An arginine on one of the target's helices meets the starting binder in two ways, through a salt bridge and through packing against a methionine. The target is a pyridoxamine 5'-phosphate oxidase N-terminal domain-containing protein, and the binder is a 90-residue miniprotein. All structures and binding effects here are computed, not measured at the bench.

Target sequence: MANQVEPKLIKPLYDELQKERFVTLATIDFETGGPNVNAISWILAKDDETLFFAVDNRSRIVQNINSNNKVVLNIIANESTYSIAGEASLKAEKMEGVPLKLALMSIAVKEVRDVMFYGSKITVEPEYDKTYDKDAAARLDKQVMEAMKKA

Starting binder: GITIDELMEALYDFVFGDDDNHSAAVKEARRSFISLLMKVEKAQEDGMSDEELFERFRSELLFILQIVQKNYDDFEVNESALEKILSALQ

Predicted complex (target, then binder):
């Protein structure tokens, strides 16, 4: 299991990626060629081969992907840690129906690895909270996730 | 005069213009701005006029501007736009 490589999202990961949730995304820095890692939460599995995510359209993530489309998304789920490698592309420079200037990005899934270290499992997943008005946050998340579902 | 939409667009650019800046001032301004943006959007959907929006949100707008002015080097400020915003909030 820990060394198993899958070409598509396994069912537990597909299910976890149906709502706004914490993940990290690795991109290749367009200036240094080194890895950049960012937390994102507007992520959606459209099917077992396709992920959408939204970021600010002036984000360095967009510039990195334009220069080199190889990405890795890391998710802590299913009592483990997974690496989802894929090829990202810009789907829209500015999402419609959202109040922020967000780019819509697509990832073509190429490889899914269980990357948990030997002899252990995740028992508690990270939780996070919003640091601004809760109603504003809920409305924004809903608008972004709905826009991604309709795209 | 300046509309609320023109003001919010300019403020968006001040606050989000430098993706690489992660200072406490920038983070606070971004949090406050997103909260304000969603409240303004809701009030516009409810039919509030531009004049009512400026009156209702004056203190929140001034709070964000105070962060920007006190931490000027952390933000991408257009001076002409800033003058128009401050004039509109008198």
């Amino acid at each position: 299991m820990a060394n198993q490589v899958e070409p598509k999202l396994i069912k537990p990961l597909y299910d976890e990626l149906q709502k706004e949730r914490f993940v990290t995304l690795a991109t290749i820095d367009f200036e240094t060629g080194g890895p950049n890692v960012n937390a994102i939460s507007w992520i959606l599995a459209k099917d077992d081969e396709t992920l959408f995510f939204a970021v600010d359209n002036r984000s360095r993530i967009v510039q990195n992907i334009n220069s080199n489309n190889k990405v890795v998304l890391n998710i802590i789920a299913n009592e483990s840690t997974y690496s989802i490698a894929g090829e990202a592309s810009l789907k829209a420079e500015k999402m419609e129906g959202v109040p922020l200037k967000l780019a819509l990005m697509s990832i073509a899934v190429k490889e899914v690895r269980d990357v948990m270290f030997y002899g252990s499992k995740i028992t508690v997943e990270p939780e996070y909270d919003k640091t601004y008005d809760k109603d504003a946050a809920a409305r924004l998340d809903k608008q972004v996730m709905e826009a991604m579902k309709k795209a | 005069g300046i509309t609320i939409d023109e003001l919010m667009e300019a403020l968006y650019d001040f606050v989000f213009g430098d993706d690489d800046n992660h200072s406490a001032a920038v983070k606070e301004a971004r949090r406050s701005f997103i909260s304000l943006l969603m409240k303004v959007e809701k009030a516009q959907e409810d039919g509030m006029s531009d004049e009512e929006l400026f009156e209702r949100f004056r203190s929140e707008l001034l709070f964000i501007l105070q962060i920007v002015q006190k931490n000027y080097d952390d933000f991408e400020v257009n001076e002409s736009a800033l003058e128009k915003i401050l004039s509109a909030l008198q």

That arginine is the target's Arg139. The binder's second helix lies against it and the target's Pro99 and Thr131 to Gln143 region. The binder's first helix and the following loop face the target's Asp56 to Arg60, Leu100 and Lys101. Every mutation is in the binder and is made on the current lead, the best design so far.

## Step 1: positions 9, 16 and 31

The mutations are Glu9→Gln, Phe16→Met and Arg31→Asp. Glu9 forms a salt bridge with the target's Lys101, Phe16 grazes its Asp56 and Arg58, and Arg31 packs against its Thr131.

The predicted effect on binding is strongly favorable, and this becomes the current lead. Asp31 hydrogen-bonds to Thr131 and packs against it and the target's Tyr132, while the binder's Ser35 gains a hydrogen bond to the target's Asp133 backbone. Gln9 hydrogen-bonds to Lys101, and Met16 remains peripheral. A better fit around Thr131 may outweigh lost loop contacts with the target's Arg60, though no mutation is isolated.

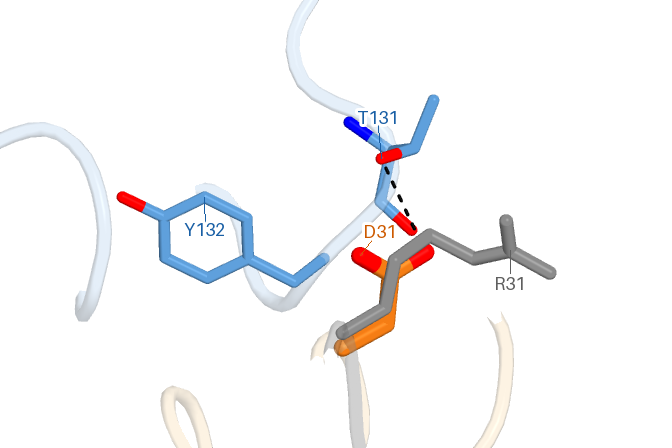
Arg31→Asp beside Thr131 and Tyr132, with the old side chain gray, the new one orange and target residues blue. These views use one predicted model apiece and draw its polar contacts as dashes; the text follows the consensus of the predictions, so the two can differ.

## Step 2: positions 12 and 18

This step pairs Tyr12→Trp with Asp18→Lys. Tyr12 hydrogen-bonds to the target's Asp56 and Lys101 backbone and packs against Leu100 and Lys101. Asp18 hydrogen-bonds to the target's Ser59 and Arg60 backbone.

The variant is predicted to bind much less strongly than the current lead and is dropped. Trp12 keeps the packing but loses the hydrogen bonds, and Lys18 finds no stable partner. A positive charge probably suits this arginine-bearing loop poorly.

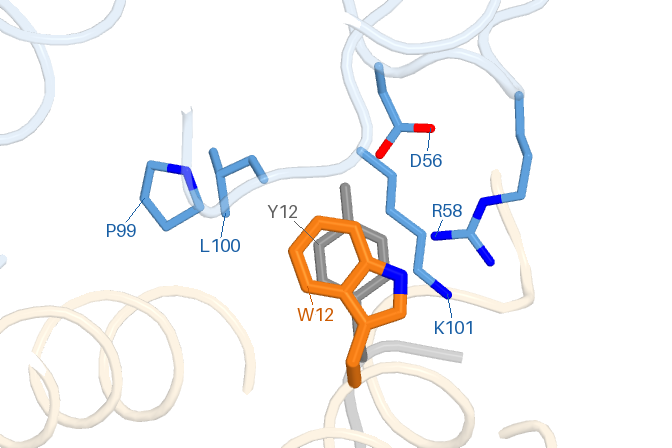
Tyr12→Trp among the target's Asp56, Arg58, Leu100 and Lys101.

## Step 3: position 12

Tyr12→Glu replaces the ring that reaches the target's Asp56, Leu100 and Lys101.

With this mutation, the modelled complex seems more tightly bound, and it takes the lead. Glu12 forms a salt bridge and a backbone hydrogen bond with the target's Arg58, while keeping the packing and the bond to the Lys101 backbone. Pairing with Arg58 apparently outweighs both the nearby like charge of Asp56 and the loss of the binder's Gln9 bond to Lys101.

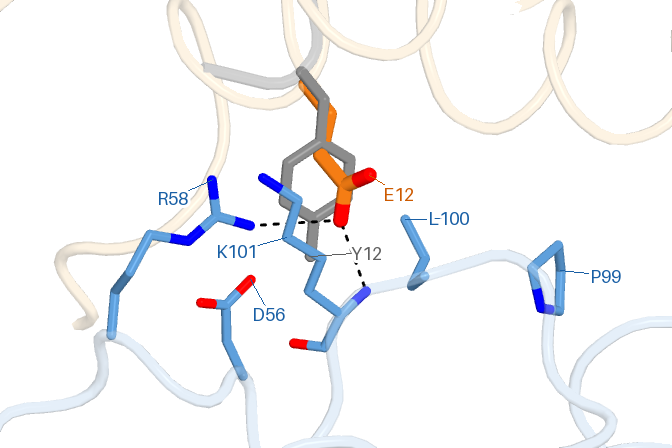
Tyr12→Glu near the target's Asp56, Arg58 and Lys101.

## Step 4: position 41

Glu41→Arg reverses the charge of a residue that forms a salt bridge with the target's Arg139 and a hydrogen bond with its Gln143.

The computed effect on binding is about null, so the current lead stays. Arg41 loses both interactions and only brushes the target's Pro99. The contacts do not explain why this costs so little, but the salt bridge looks dispensable in this design.

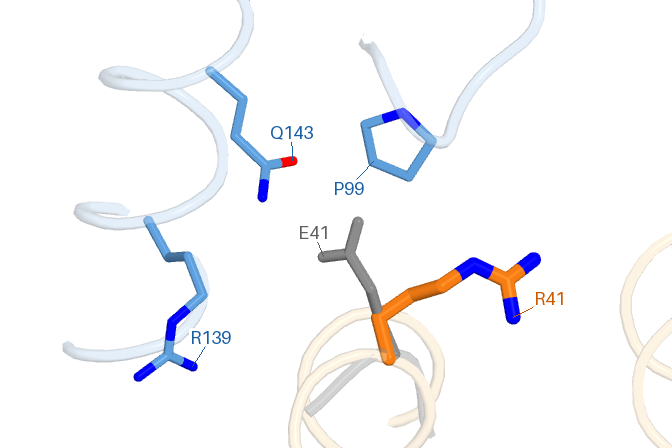
Glu41→Arg with the target's Pro99, Arg139 and Gln143.

## Step 5: positions 12 and 35

Next come Glu12→Phe and Ser35→Lys. Glu12 links the target's Arg58 and Lys101, and Ser35 hydrogen-bonds to its Asp133 backbone.

This variant is expected to bind far more weakly than the current lead and is set aside. It has no reliable modelled placement on the target, so new contacts cannot be read. Removing polar anchors from both helices at once is a plausible cause.

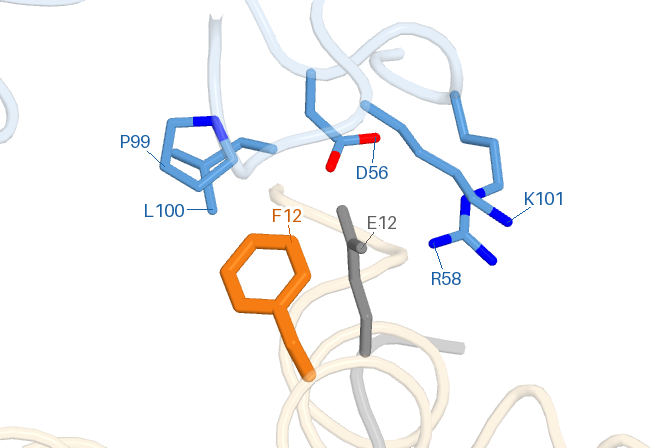
Glu12→Phe with the target's Arg58, Leu100 and Lys101.

## Step 6: positions 12, 20 and 34

The mutations are Glu12→Gly, Asp20→Ser and Ile34→Phe. Glu12 pairs with the target's Arg58, Asp20 skims its Asn38 and Arg60, and Ile34 rests on its Tyr132.

With these, the predicted complex seems more loosely bound, and none is kept. Gly12 hardly reaches Arg58, and Ser20 has no lasting contact. Phe34 adds packing against the target's Leu100, but that probably cannot repay the lost glutamate, especially as glycine tends to destabilize helices.

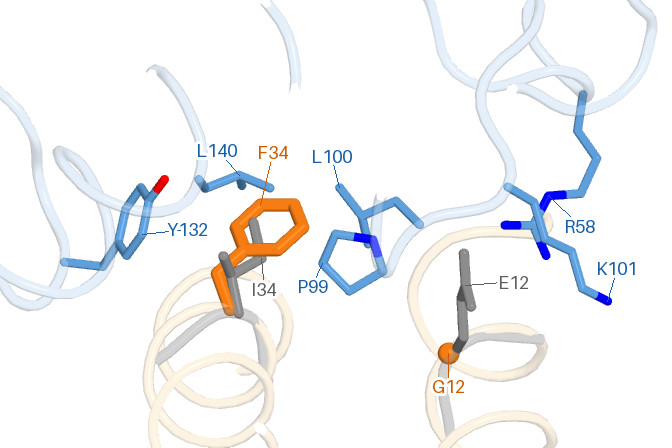
Glu12→Gly and Ile34→Phe with the target's Arg58, Leu100, Lys101 and Tyr132.

## Step 7: positions 31 and 37

Asp31→Thr accompanies Leu37→Val. Asp31 hydrogen-bonds to the target's Thr131 and packs against Tyr132, while Leu37 covers its Pro99 and Leu100.

The predicted effect on binding is unfavorable, leaving the current lead in place. Thr31 touches only Tyr132, Val37 touches only Pro99, and the binder's Ser35 loses its bond to the target's Asp133. These compact, branched side chains seem unable to reach all the former partners.

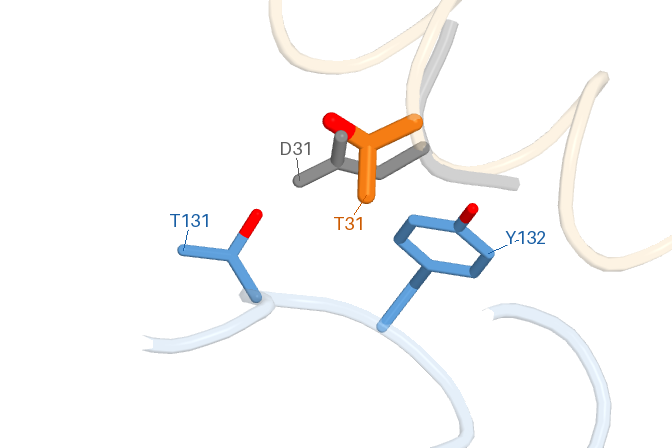
Asp31→Thr beside the target's Thr131 and Tyr132.

## Step 8: position 37

Leu37→Phe enlarges the side chain lying on the target's Pro99 and Leu100.

The variant is predicted to bind less strongly than the current lead and is not kept. Phe37 touches the same residues, and the binder's Met38 even gains a backbone hydrogen bond with the target's Arg139. The contacts leave the decline unexplained, although a rigid ring may fit this patch less well than leucine.

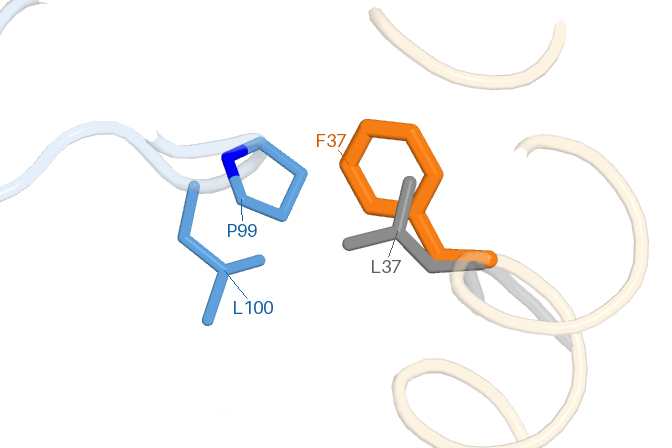
Leu37→Phe against the target's Pro99 and Leu100.

## Step 9: positions 19 and 35

Asp19→Glu and Ser35→Thr each add one carbon. Asp19 hydrogen-bonds to the target's Ser59, and Ser35 to its Asp133 backbone.

With this pair, the computed complex seems more tightly bound, making it the current lead. Both hydrogen bonds survive. Glu19 also packs against Ser59 and bonds to the target's Arg60 backbone, while Thr35 adds packing on Asp133. Either mutation could help by extending contact without sacrificing its polar group.

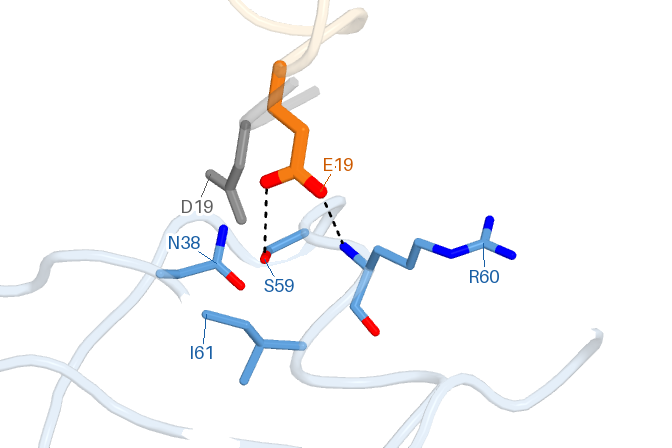
Asp19→Glu near the target's Ser59 and Arg60.

## Step 10: positions 31 and 45

This step combines Asp31→Asn and Glu45→Tyr. Asp31 contacts the target's Thr131 and Tyr132, and Glu45 forms a salt bridge with its Arg139.

The modelled effect on binding is unfavorable, and both are discarded. Asn31 keeps its contacts and adds a bond to the Thr131 backbone, whereas Tyr45 has no steady partner. The binder's Glu19 also loses its bond to the target's Arg60. The missing salt bridge is a likely cost, though both mutations remove negative charge.

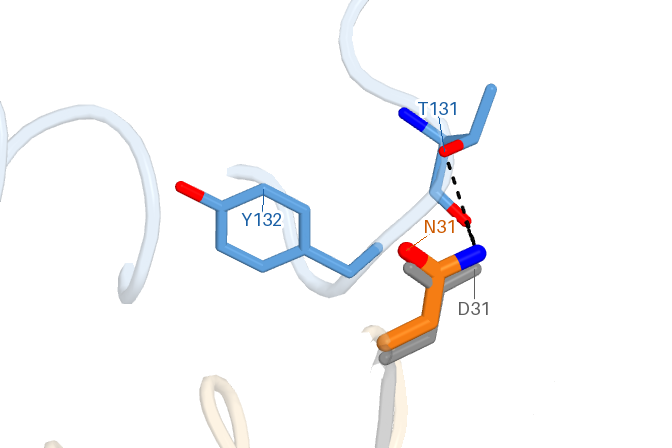
Asp31→Asn beside the target's Thr131 and Tyr132.

## Step 11: positions 41, 45 and 65

The mutations are Glu41→Asp, Glu45→Asp and Leu65→Ile. Both glutamates pair with the target's Arg139, and Glu41 also bonds to its Gln143. Leu65, on the third helix, makes no steady target contact.

The variant is predicted to bind more strongly than the current lead and replaces it. The aspartates preserve these polar interactions, Asp41 adds packing on the target's Pro99, and the binder's Glu12 now packs against the target's Arg58. Shorter acids may allow a snugger fit, although an indirect effect of Ile65, still out of contact, remains possible.

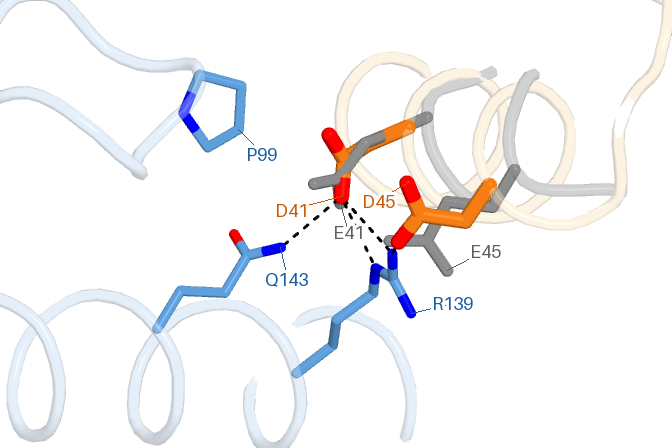
Glu41→Asp and Glu45→Asp with the target's Pro99, Arg139 and Gln143.

## Step 12: positions 35, 38 and 45

Thr35→Ile, Met38→Thr and Asp45→Lys all lie on the second helix. Thr35 bonds to the target's Asp133 backbone, Met38 nestles among its Pro99, Ala136, Arg139 and Leu140, and Asp45 pairs with Arg139.

With these, the predicted complex seems much more loosely bound, and the current lead stands. Ile35 packs against the target's Tyr132 and Asp133 but offers no hydroxyl, Thr38 reaches only Ala136, and Lys45 merely grazes the target's Gln143. The binder's Asp41 loses its salt bridge too. Underfilled packing and the loss of charge pairing at Arg139 probably compound each other.

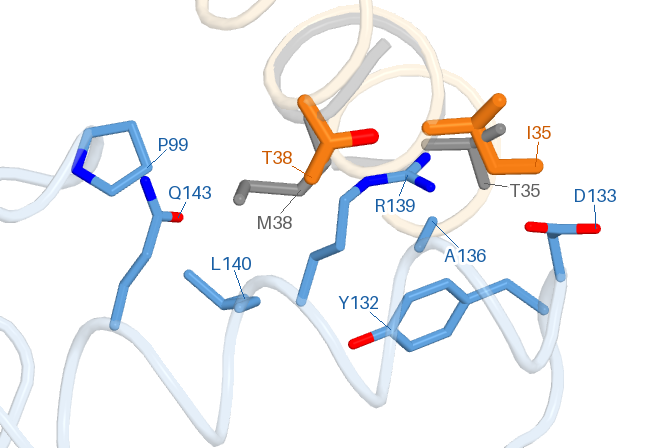
Met38→Thr and Thr35→Ile with the target's Pro99, Asp133, Ala136, Arg139 and Leu140.

## Step 13: positions 12 and 19

Glu12→His comes with Glu19→Asp. Glu12 forms a salt bridge with the target's Arg58, and Glu19 bonds to its Ser59 and Arg60 backbone.

The expected effect on binding is unfavorable, so neither is carried forward. His12 keeps contact with the target's Leu100 and Lys101 but leaves Arg58, which also loses its salt bridge to the binder's Asp13. Asp19 drops out of steady contact. New backbone hydrogen bonds to Arg58 apparently do not compensate.

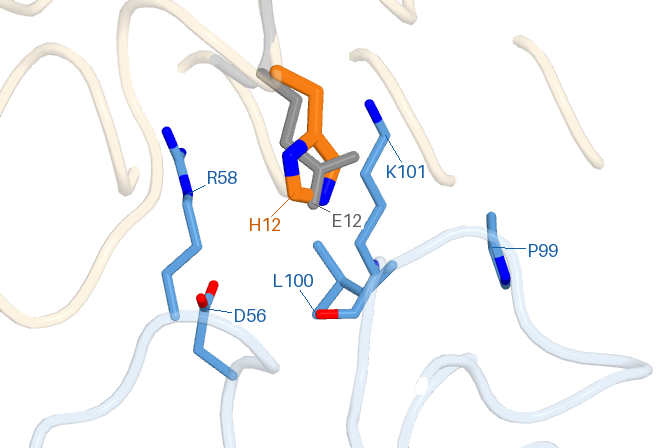
Glu12→His among the target's Arg58, Leu100 and Lys101.

## Step 14: positions 37 and 45

Leu37→Phe is now paired with Asp45→Met. Leu37 sits on the target's Pro99 and Leu100, and Asp45 pairs with its Arg139.

This variant is predicted to bind far less strongly than the current lead and is dropped. Phe37 keeps the same partners, but Met45 only brushes Arg139, and the binder's Asp41 and Lys42 lose packing. Phe37 alone gave a smaller decline in an earlier lead, suggesting that removing the acid adds a cost.

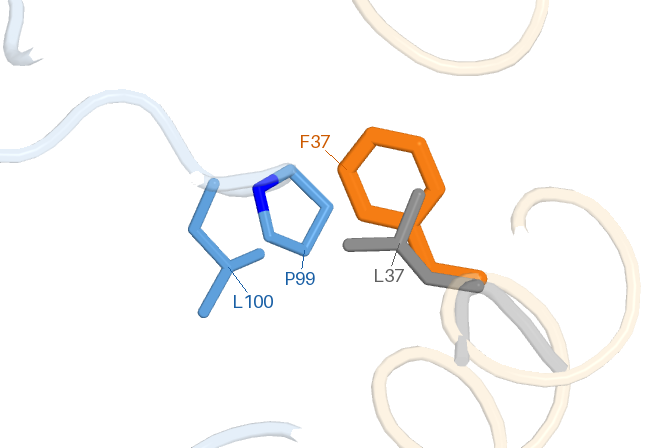
Leu37→Phe against the target's Pro99 and Leu100.

## Step 15: positions 16, 31 and 86

The mutations are Met16→Phe, Asp31→Arg and Leu86→Ile. Met16 skims the target's Asp56 and Arg58, Asp31 bonds to its Thr131, and Leu86 has no steady target contact.

With this trio, the modelled complex seems more loosely bound, and it is set aside. Phe16 packs against Arg58, and Ile86 stays out of contact. Arg31 keeps the packing but loses the hydrogen bond, while the binder's Thr35 and Glu19 lose their bonds to the target's Asp133 and Ser59. This mirrors step 1 and suggests that aspartate suits position 31 better than arginine.

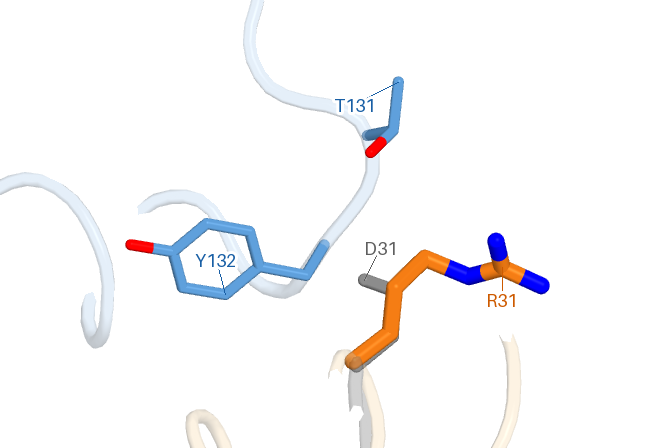
Asp31→Arg beside the target's Thr131 and Tyr132.

## Step 16: positions 9 and 16

Gln9→Ser accompanies Met16→Phe. Gln9 packs against the target's Lys101 and shares a backbone hydrogen bond with it, while Met16 lightly touches the target's Asp56 and Arg58.

The predicted effect on binding is favorable, and this becomes the current lead. Ser9 keeps the backbone bond and adds a side-chain hydrogen bond to Lys101, and Phe16 packs against Arg58. The binder's Glu12 no longer crowds Asp56, although its Glu19 loses the bond to the target's Ser59. Relieved repulsion may help, but Phe16 appears in both better and worse variants, so its share is uncertain.

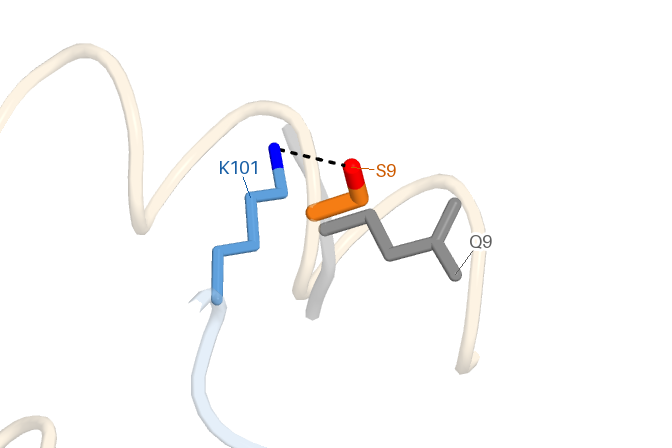
Gln9→Ser beside the target's Lys101.

## Step 17: positions 38 and 42

This step combines Met38→Tyr and Lys42→Tyr. Met38 packs among the target's Pro99, Ala136, Arg139 and Leu140, and Lys42 lies against Arg139.

The variant is expected to bind less strongly than the current lead and is not kept. Both tyrosines retain the packing, and Tyr38 adds a hydrogen bond to the target's Gln143. However, the binder's Asp41 loses Pro99 and Gln143, and its Phe16 leaves the target's Arg58. The bulky rings may displace neighboring contacts.

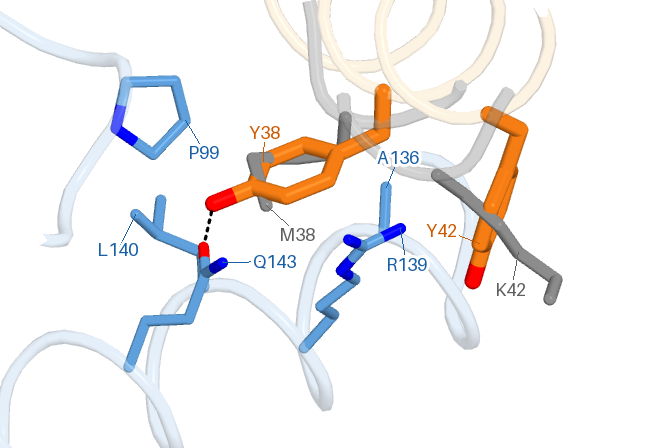
Met38→Tyr and Lys42→Tyr with the target's Pro99, Ala136, Arg139, Leu140 and Gln143.

## What the predictions favor

The best design is the one from step 16, predicted to bind far better than the start and with a confidently modelled interface. It carries Glu9→Ser, Tyr12→Glu, Asp19→Glu, Arg31→Asp, Ser35→Thr, Glu41→Asp, Glu45→Asp and Leu65→Ile, with position 16 back at phenylalanine.

Final binder: GITIDELMSALEDFVFGDEDNHSAAVKEARDSFITLLMKVDKAQDDGMSDEELFERFRSELLFIIQIVQKNYDDFEVNESALEKILSALQ

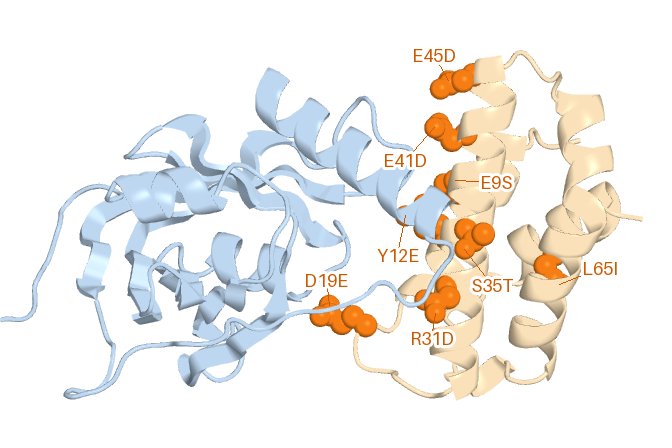
The final complex, with the target pale blue, the binder pale orange and side chains that differ from the start as orange spheres.

The predictions favor acidic side chains facing the target's basic residues. The clearest case is the binder's Glu12, which pairs with the target's Arg58 and packs against Leu100 and Lys101, alongside the unchanged binder Asp13. The binder's Ser9 and Phe16 complete this patch, and its Glu19 reaches the target's Ser59 and Arg60.

On the second helix, the predictions favor small hydrogen-bonding residues, Asp31 and Thr35, against the target's Thr131 and Asp133 backbone. The binder's Ile34, Leu37 and Met38 supply medium-sized nonpolar packing across the target's Tyr132, Pro99, Leu100 and Leu140. Binder aspartates at 41 and 45 meet the target's Arg139, with the charge at 45 apparently mattering more.

Most of these preferences come from combined mutations and remain inferences. The predictions argue against giving up the acids at binder positions 12 and 45, losing the hydrogen bonds at 31 and 35, and replacing Leu37 or Met38 with either aromatic rings or shorter branched side chains.